# Nanobody variants against a MoaD family protein

The target is a MoaD family protein from Bacteria candidate phyla.

Target sequence: MAVRVYIPTPFRRATKNKDQVELEAADIRRLLEQLEAEFSGLRGLVRNEQGEVHDHVNIYVNSEAIEALQGLATPLKDGDEVAIIPALAGGR

Starting nanobody, numbered sequentially along the chain: QVQLQESGGGLVQPGGSLRLSCAASGFTFSDYDMSWVRQAPGEGREWVSYIHPGFSITYYADSVKGRFTIARDNVKNTLYLLMDSLKSDDTAVYYCARPKEDVPIIGDVDFFDVWGQGTQVTVSS

Backbone model:
Amino acid sequence: MAVRVYIPTPFRRATKNKDQVELEAADIRRLLEQLEAEFSGLRGLVRNEQGEVHDHVNIYVNSEAIEALQGLATPLKDGDEVAIIPALAGGR
Amino acid sequence: QVQLQESGGGLVQPGGSLRLSCAASGFTFSDYDMSWVRQAPGEGREWVSYIHPGFSITYYADSVKGRFTIARDNVKNTLYLLMDSLKSDDTAVYYCARPKEDVPIIGDVDFFDVWGQGTQVTVSS
């Protein structure tokens, strides 16, 4: 249940300059909701108002992009590592 | 001033290998996440790989996973991209990029504030 989340440089002021945090969540959707609840400065940076991950943000579980898994429904387990990696604006 | 300078590109045959380098100056390189980004002719930029500043934590785009390796030398202030099993689809200008310290407004999608001039990689049979 404990999941380590790596925070990239552009978002670190929103997480009080932490480059990683530990959270408990059953899937990516819940992880992002809890992350935003813990760090309100992240609201809108990773997900849009509809709760969808922005096209310019990549989320990985252990080395796999969530698009290759179950997206926001991707299940998480104890010891999983999640990374939030900014992509490029305007890139496909 | 803050600068990134890529080198090591060239012409290779499919299946070949290259090592790209990116020399960083004017900032504390060891404090920054770094990324490689590429741009094929007539296309938008594509993020390729990421490396954490203090860990051997790396991520790759699906298109290069298993073939490319990102690395860094914080003593030499140098970022590397080791490219193996090159394919024609890998033909592009390759840039190293430094992320912004923060995203200043909600909805801002510009995550990089320093770019190199790029190095051309051409894979042709």

All structures and binding effects described here are computed predictions, not experimental measurements.

## The binding loops

Problem: How does the starting nanobody respond to F55→G + I105→V + F111→D?

Solution: The variant is a poorer predicted binder, so the starting design remains the template, the best design so far. In the template, binder F111 lies against target P10, F11, H56, V57 and P86, binder F55 meets target Y6, and binder I105 grazes target L45. The variant cannot be placed reliably. Putting a charge on a largely nonpolar patch is a plausible cause, though no edit is isolated.

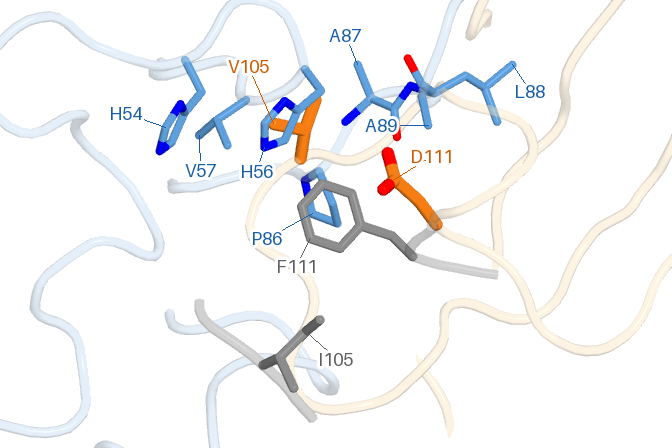
F111→D and I105→V overlaid on the template's pose near target H56, V57 and P86, with old side chains gray, new ones orange and target residues blue. Throughout, dashed lines are the polar contacts of just the one model drawn; a bond that most other predictions lack is treated as absent in the text.

Problem: What follows from D33→S + P99→L + V109→I?

Solution: The combination is computed to be unfavorable. In the template, binder D33 hydrogen-bonds to target T9, binder P99 rests on target T9 and P10, and binder V109 touches target H56 and A89, with a backbone hydrogen bond to the latter. The variant has no dependable pose to show which interactions suffer.

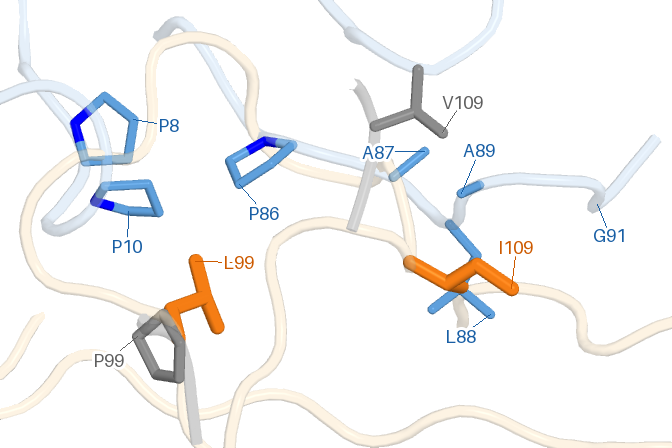
V109→I and P99→L overlaid on the template's pose near target P10, P86 and A89.

Problem: What does I57→L do on its own in CDR2?

Solution: It is predicted to stabilize the complex, and this variant becomes the template. Both side chains contact target Y6, while binder R45 loses its contact with target L88. Leucine branches farther from the backbone and may fit the ring more comfortably, but the contacts alone do not explain the gain.

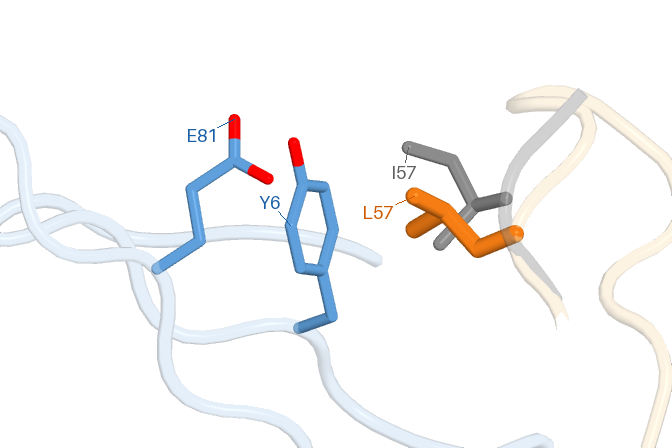
I57→L beside target Y6 and E81.

Problem: How does CDR3 take D102→W + D108→W + F111→D?

Solution: These edits are predicted to destabilize the complex. Binder position 102 trades its salt bridge with target R13 for packing against target P10, R13, A14 and L45, and binder position 108 stays peripheral. Binder D111 keeps target P86 but loses F11, H56 and V57. The added tryptophan surface apparently cannot make up for the missing ring and charge pair.

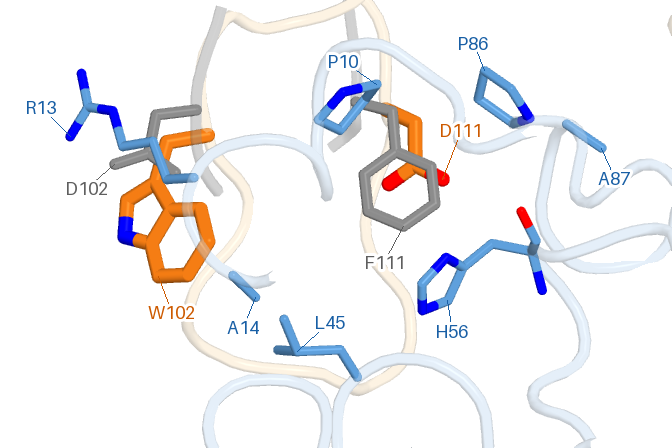
F111→D and D102→W among target P10, R13, H56 and P86.

Problem: What is the effect of S35→R + D102→S + F111→V?

Solution: The result is a much poorer predicted binder. Binder R35 gains a hydrogen bond to the backbone of target P86, where serine had no steady contact. However, binder S102 touches target R13 without a salt bridge, binder V111 reaches only target P86, and binder K65 loses its salt bridge with target E64. Valine's short reach suggests that position 111 needs size as well as nonpolar character.

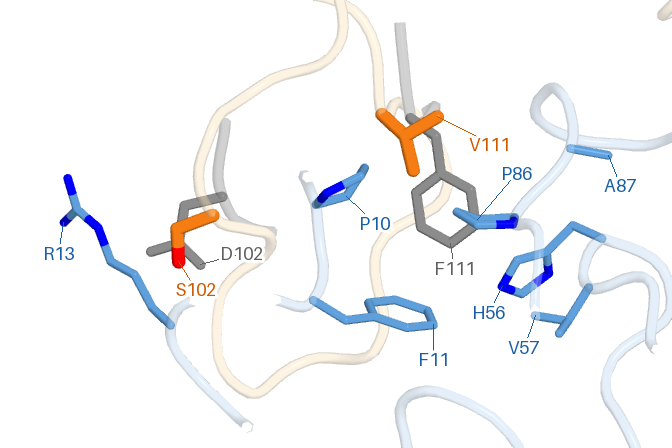
F111→V and D102→S with target F11, R13, H56 and P86.

## CDR2 and the target's strands

Problem: Does Y59→I alter predicted binding?

Solution: Yes, it is computed to be unfavorable. Binder Y59 spans target Y60, A83 and I85, whereas isoleucine meets target Y60 and S63. The hydrogen bond from the backbone of binder Y60 to target Y60 also disappears. A flat ring seems to cover these strands better than a short, branched side chain.

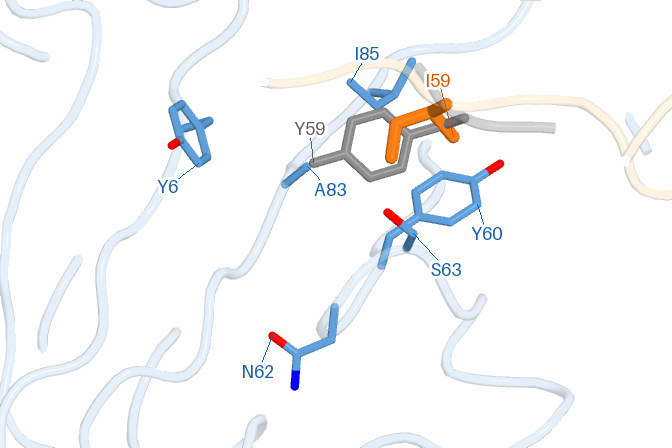
Y59→I near target Y60, S63, A83 and I85.

Problem: How does Y50→L + Y59→G + E101→Y compare with the template?

Solution: It is predicted to destabilize the complex severely. In the template, binder Y50 covers target I85 and P86, binder Y59 covers target Y60, A83 and I85, and binder E101 only brushes target T9 and P10. No reliable pose emerges for the variant, perhaps because two rings over target I85 vanish together.

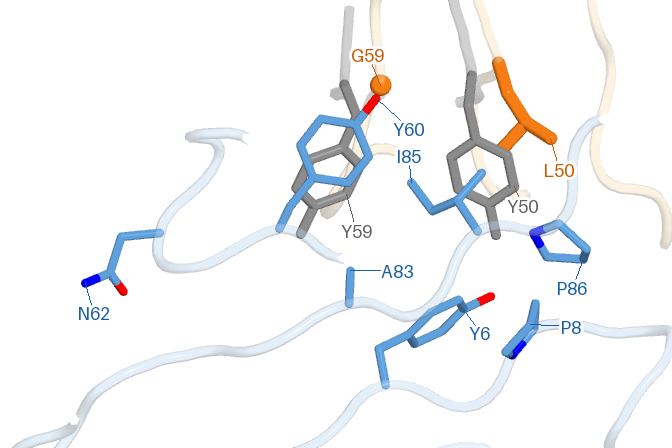
Y59→G and Y50→L with target Y6, Y60, I85 and P86.

Problem: What happens with S35→F + Y50→W + V109→Y?

Solution: This set is computed to be strongly unfavorable. Binder F35 newly reaches target I85 and P86, while binder W50 keeps target I85 but gives up P86. Binder Y109 contacts target H56 as valine did, and binder F111 loses target V57. Three larger side chains may crowd the interface, although these modest contact changes do not explain so large a penalty.

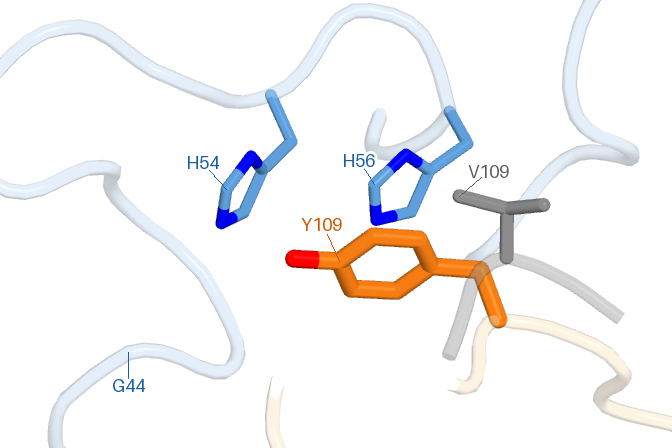
V109→Y near target G44, H54 and H56.

Problem: How does the single edit Y59→M fare?

Solution: It gives a far poorer predicted binder. Methionine retains target Y60 and I85 and exchanges target A83 for S63. As with isoleucine, the backbone of binder Y60 loses its hydrogen bond to target Y60. The tyrosine may hold the neighboring backbone in place in a way that a flexible chain cannot.

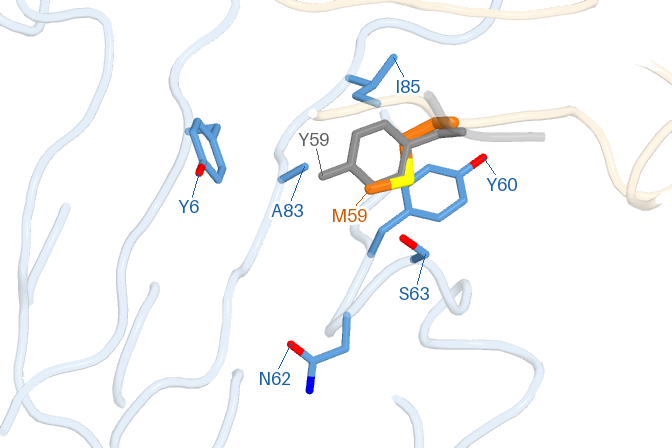
Y59→M beside target Y60, S63, A83 and I85.

Problem: And Y59→G by itself?

Solution: This edit is predicted to destabilize the complex greatly. Glycine has no side chain to lay over target Y60, A83 and I85, and the variant finds no trustworthy pose. This edit alone could therefore account for the outcome of the earlier triple containing it.

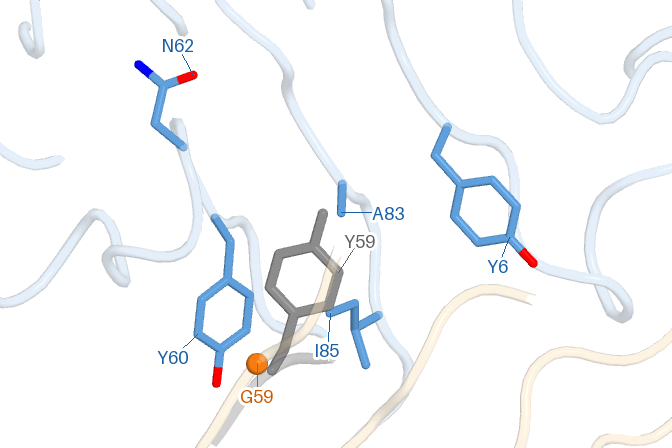
Y59→G with target Y60, A83 and I85.

## CDR3 and the edge of CDR2

Problem: What comes of S56→N + P99→Y + I105→S?

Solution: The variant is a better predicted binder, and all three edits enter the template. Binder P99 touched target T9 and P10; tyrosine instead spans target P10 and P86 and hydrogen-bonds to the P86 backbone. Binder position 56 still has no lasting contact, and binder S105 just grazes target L45. The tyrosine is a plausible contributor, but its share is not isolated.

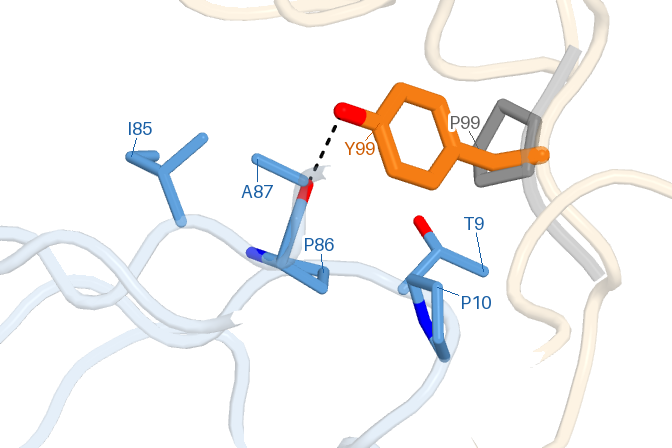
P99→Y near target T9, P10 and P86.

Problem: How does this template respond to Y99→E + K100→R + F111→D?

Solution: The change is computed to be highly unfavorable. It removes the ring of binder Y99 from target P10 and P86, and that of binder F111 from target F11, H56 and P86; binder K100 was only marginally involved. The variant cannot be positioned with confidence. Two carboxylates would probably be costly to strip of water against this surface.

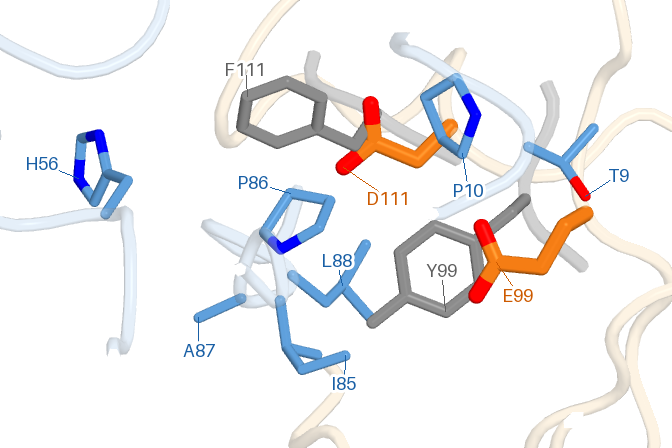
F111→D and Y99→E among target P10, H56 and P86.

Problem: What does Y59→H + Y99→I + I106→R do?

Solution: It yields a poorer predicted binder. Binder H59 keeps target Y60, A83 and I85 but loses S63, which tyrosine touches in this template. Binder I99 keeps target P10 and P86 without the hydrogen bond. Binder position 106 shifts from target G44 and L45 to R43 and G44, placing arginine beside arginine, and binder D62 comes close to target E64. Like-charge repulsion may contribute, as may the smaller ring at 59.

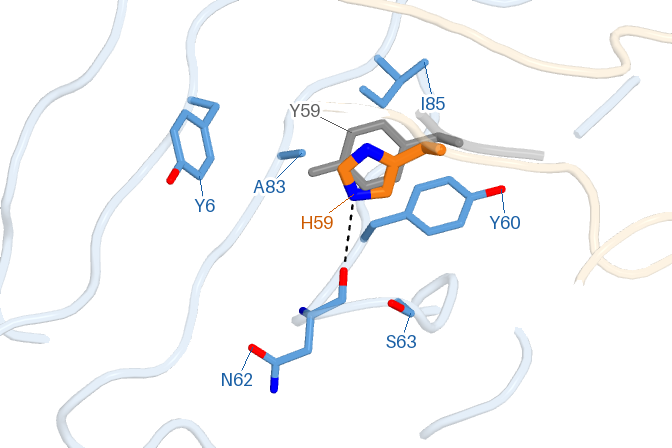
Y59→H beside target Y60, S63, A83 and I85.

Problem: What is the effect of K100→L alone?

Solution: Predicted binding is essentially unchanged, and the template keeps lysine. Either side chain only skims target T9 and P10, which suggests that the charge here matters little.

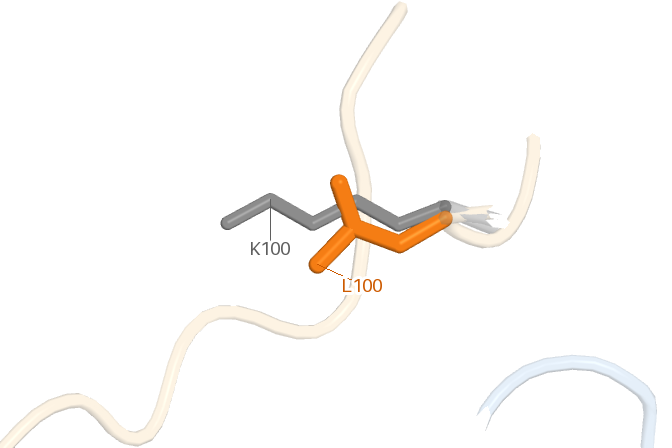
K100→L, with no target residue near enough to be drawn.

Problem: Where does F55→M + Y99→E + F111→D stand against the template?

Solution: It is a much poorer predicted binder. In the template, binder F55 touches target Y6 and D19, while binder Y99 and F111 both meet target P86. The variant has no credible pose. It shares its two acidic edits with an earlier variant that fared similarly, which casts suspicion on that pair more than on methionine.

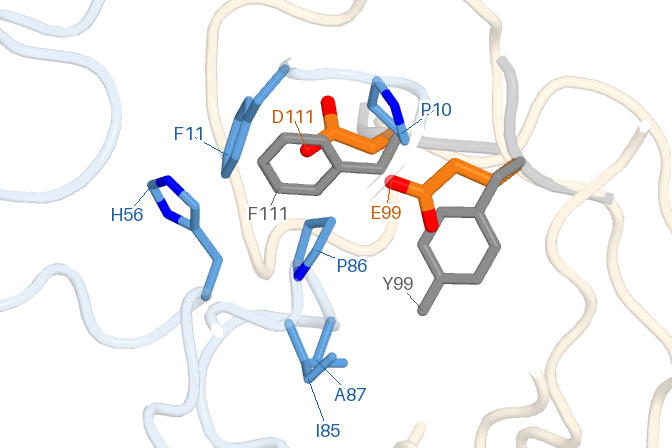
F111→D and Y99→E overlaid on the template's pose near target P10, F11, H56 and P86.

Problem: What results from F55→G + Y99→I + K100→R?

Solution: The combination is computed to be favorable and becomes the template. Binder G55 gives up target Y6 and D19, but binder Y50 now packs against and hydrogen-bonds to target Y6, and binder W47 regains target I85. Binder I99 holds target P10 and P86 without tyrosine's hydrogen bond, and binder R100 remains marginal. Removing the ring at 55 may let CDR2 settle differently around target Y6. Each edit also appears in an unfavorable combination, so none can be credited alone.

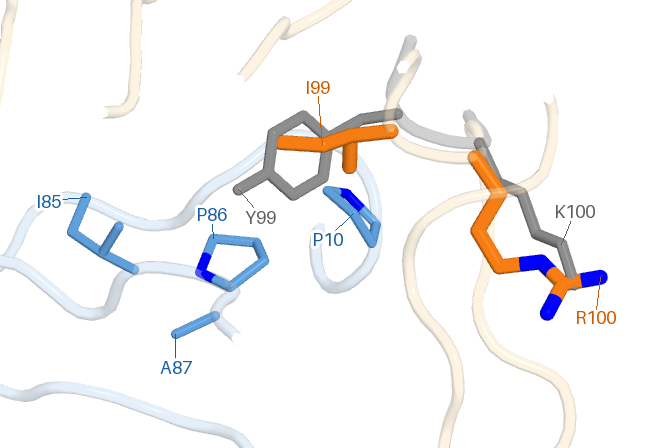
Y99→I and K100→R near target P10, I85 and P86.

Problem: How does D108→I fare?

Solution: The edit is computed to be roughly neutral and is not carried forward. Isoleucine contacts target H56, where aspartate had no persistent partner. An added contact need not improve predicted binding.

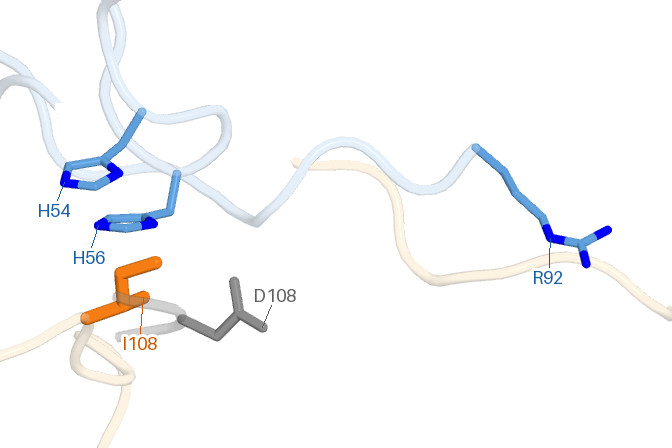
D108→I beside target H54, H56 and R92.

## What the target wants from a binder

The best design is a far better predicted binder than the start and differs from it by F55→G + S56→N + I57→L + P99→I + K100→R + I105→S.

Its sequence: QVQLQESGGGLVQPGGSLRLSCAASGFTFSDYDMSWVRQAPGEGREWVSYIHPGGNLTYYADSVKGRFTIARDNVKNTLYLLMDSLKSDDTAVYYCARIREDVPSIGDVDFFDVWGQGTQVTVSS

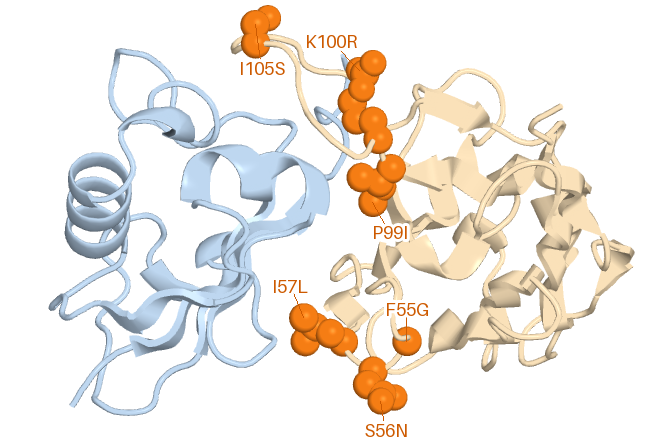
The whole final complex, target pale blue and binder pale orange, with side chains that differ from the start shown as orange spheres.

The predictions favor aromatic cover on two patches. Binder Y59 lies across target Y60, A83 and I85, and every single replacement tried is unfavorable. Binder F111 fills the patch formed by target P10, F11, H56, V57 and P86, although the evidence for it comes only from combined edits.

Around these rings, the predictions favor leucine at binder position 57 against target Y6, and an uncharged residue such as isoleucine or tyrosine at 99 against target P10 and P86. The best design also keeps binder Y50 on target Y6, I85 and P86, with nonpolar binder V37, W47 and F112 around target L88. Its polar links include binder D33 to target T9, binder D102 to target R13, and binder K65 to target E64.

Binder positions 100 and 108 appear tolerant. The predictions argue against replacing the ring at 59 with glycine or an aliphatic chain and, less directly, against acidic residues at 99 and 111, a small side chain at 111, added bulk at 35, and like charges facing each other across the interface.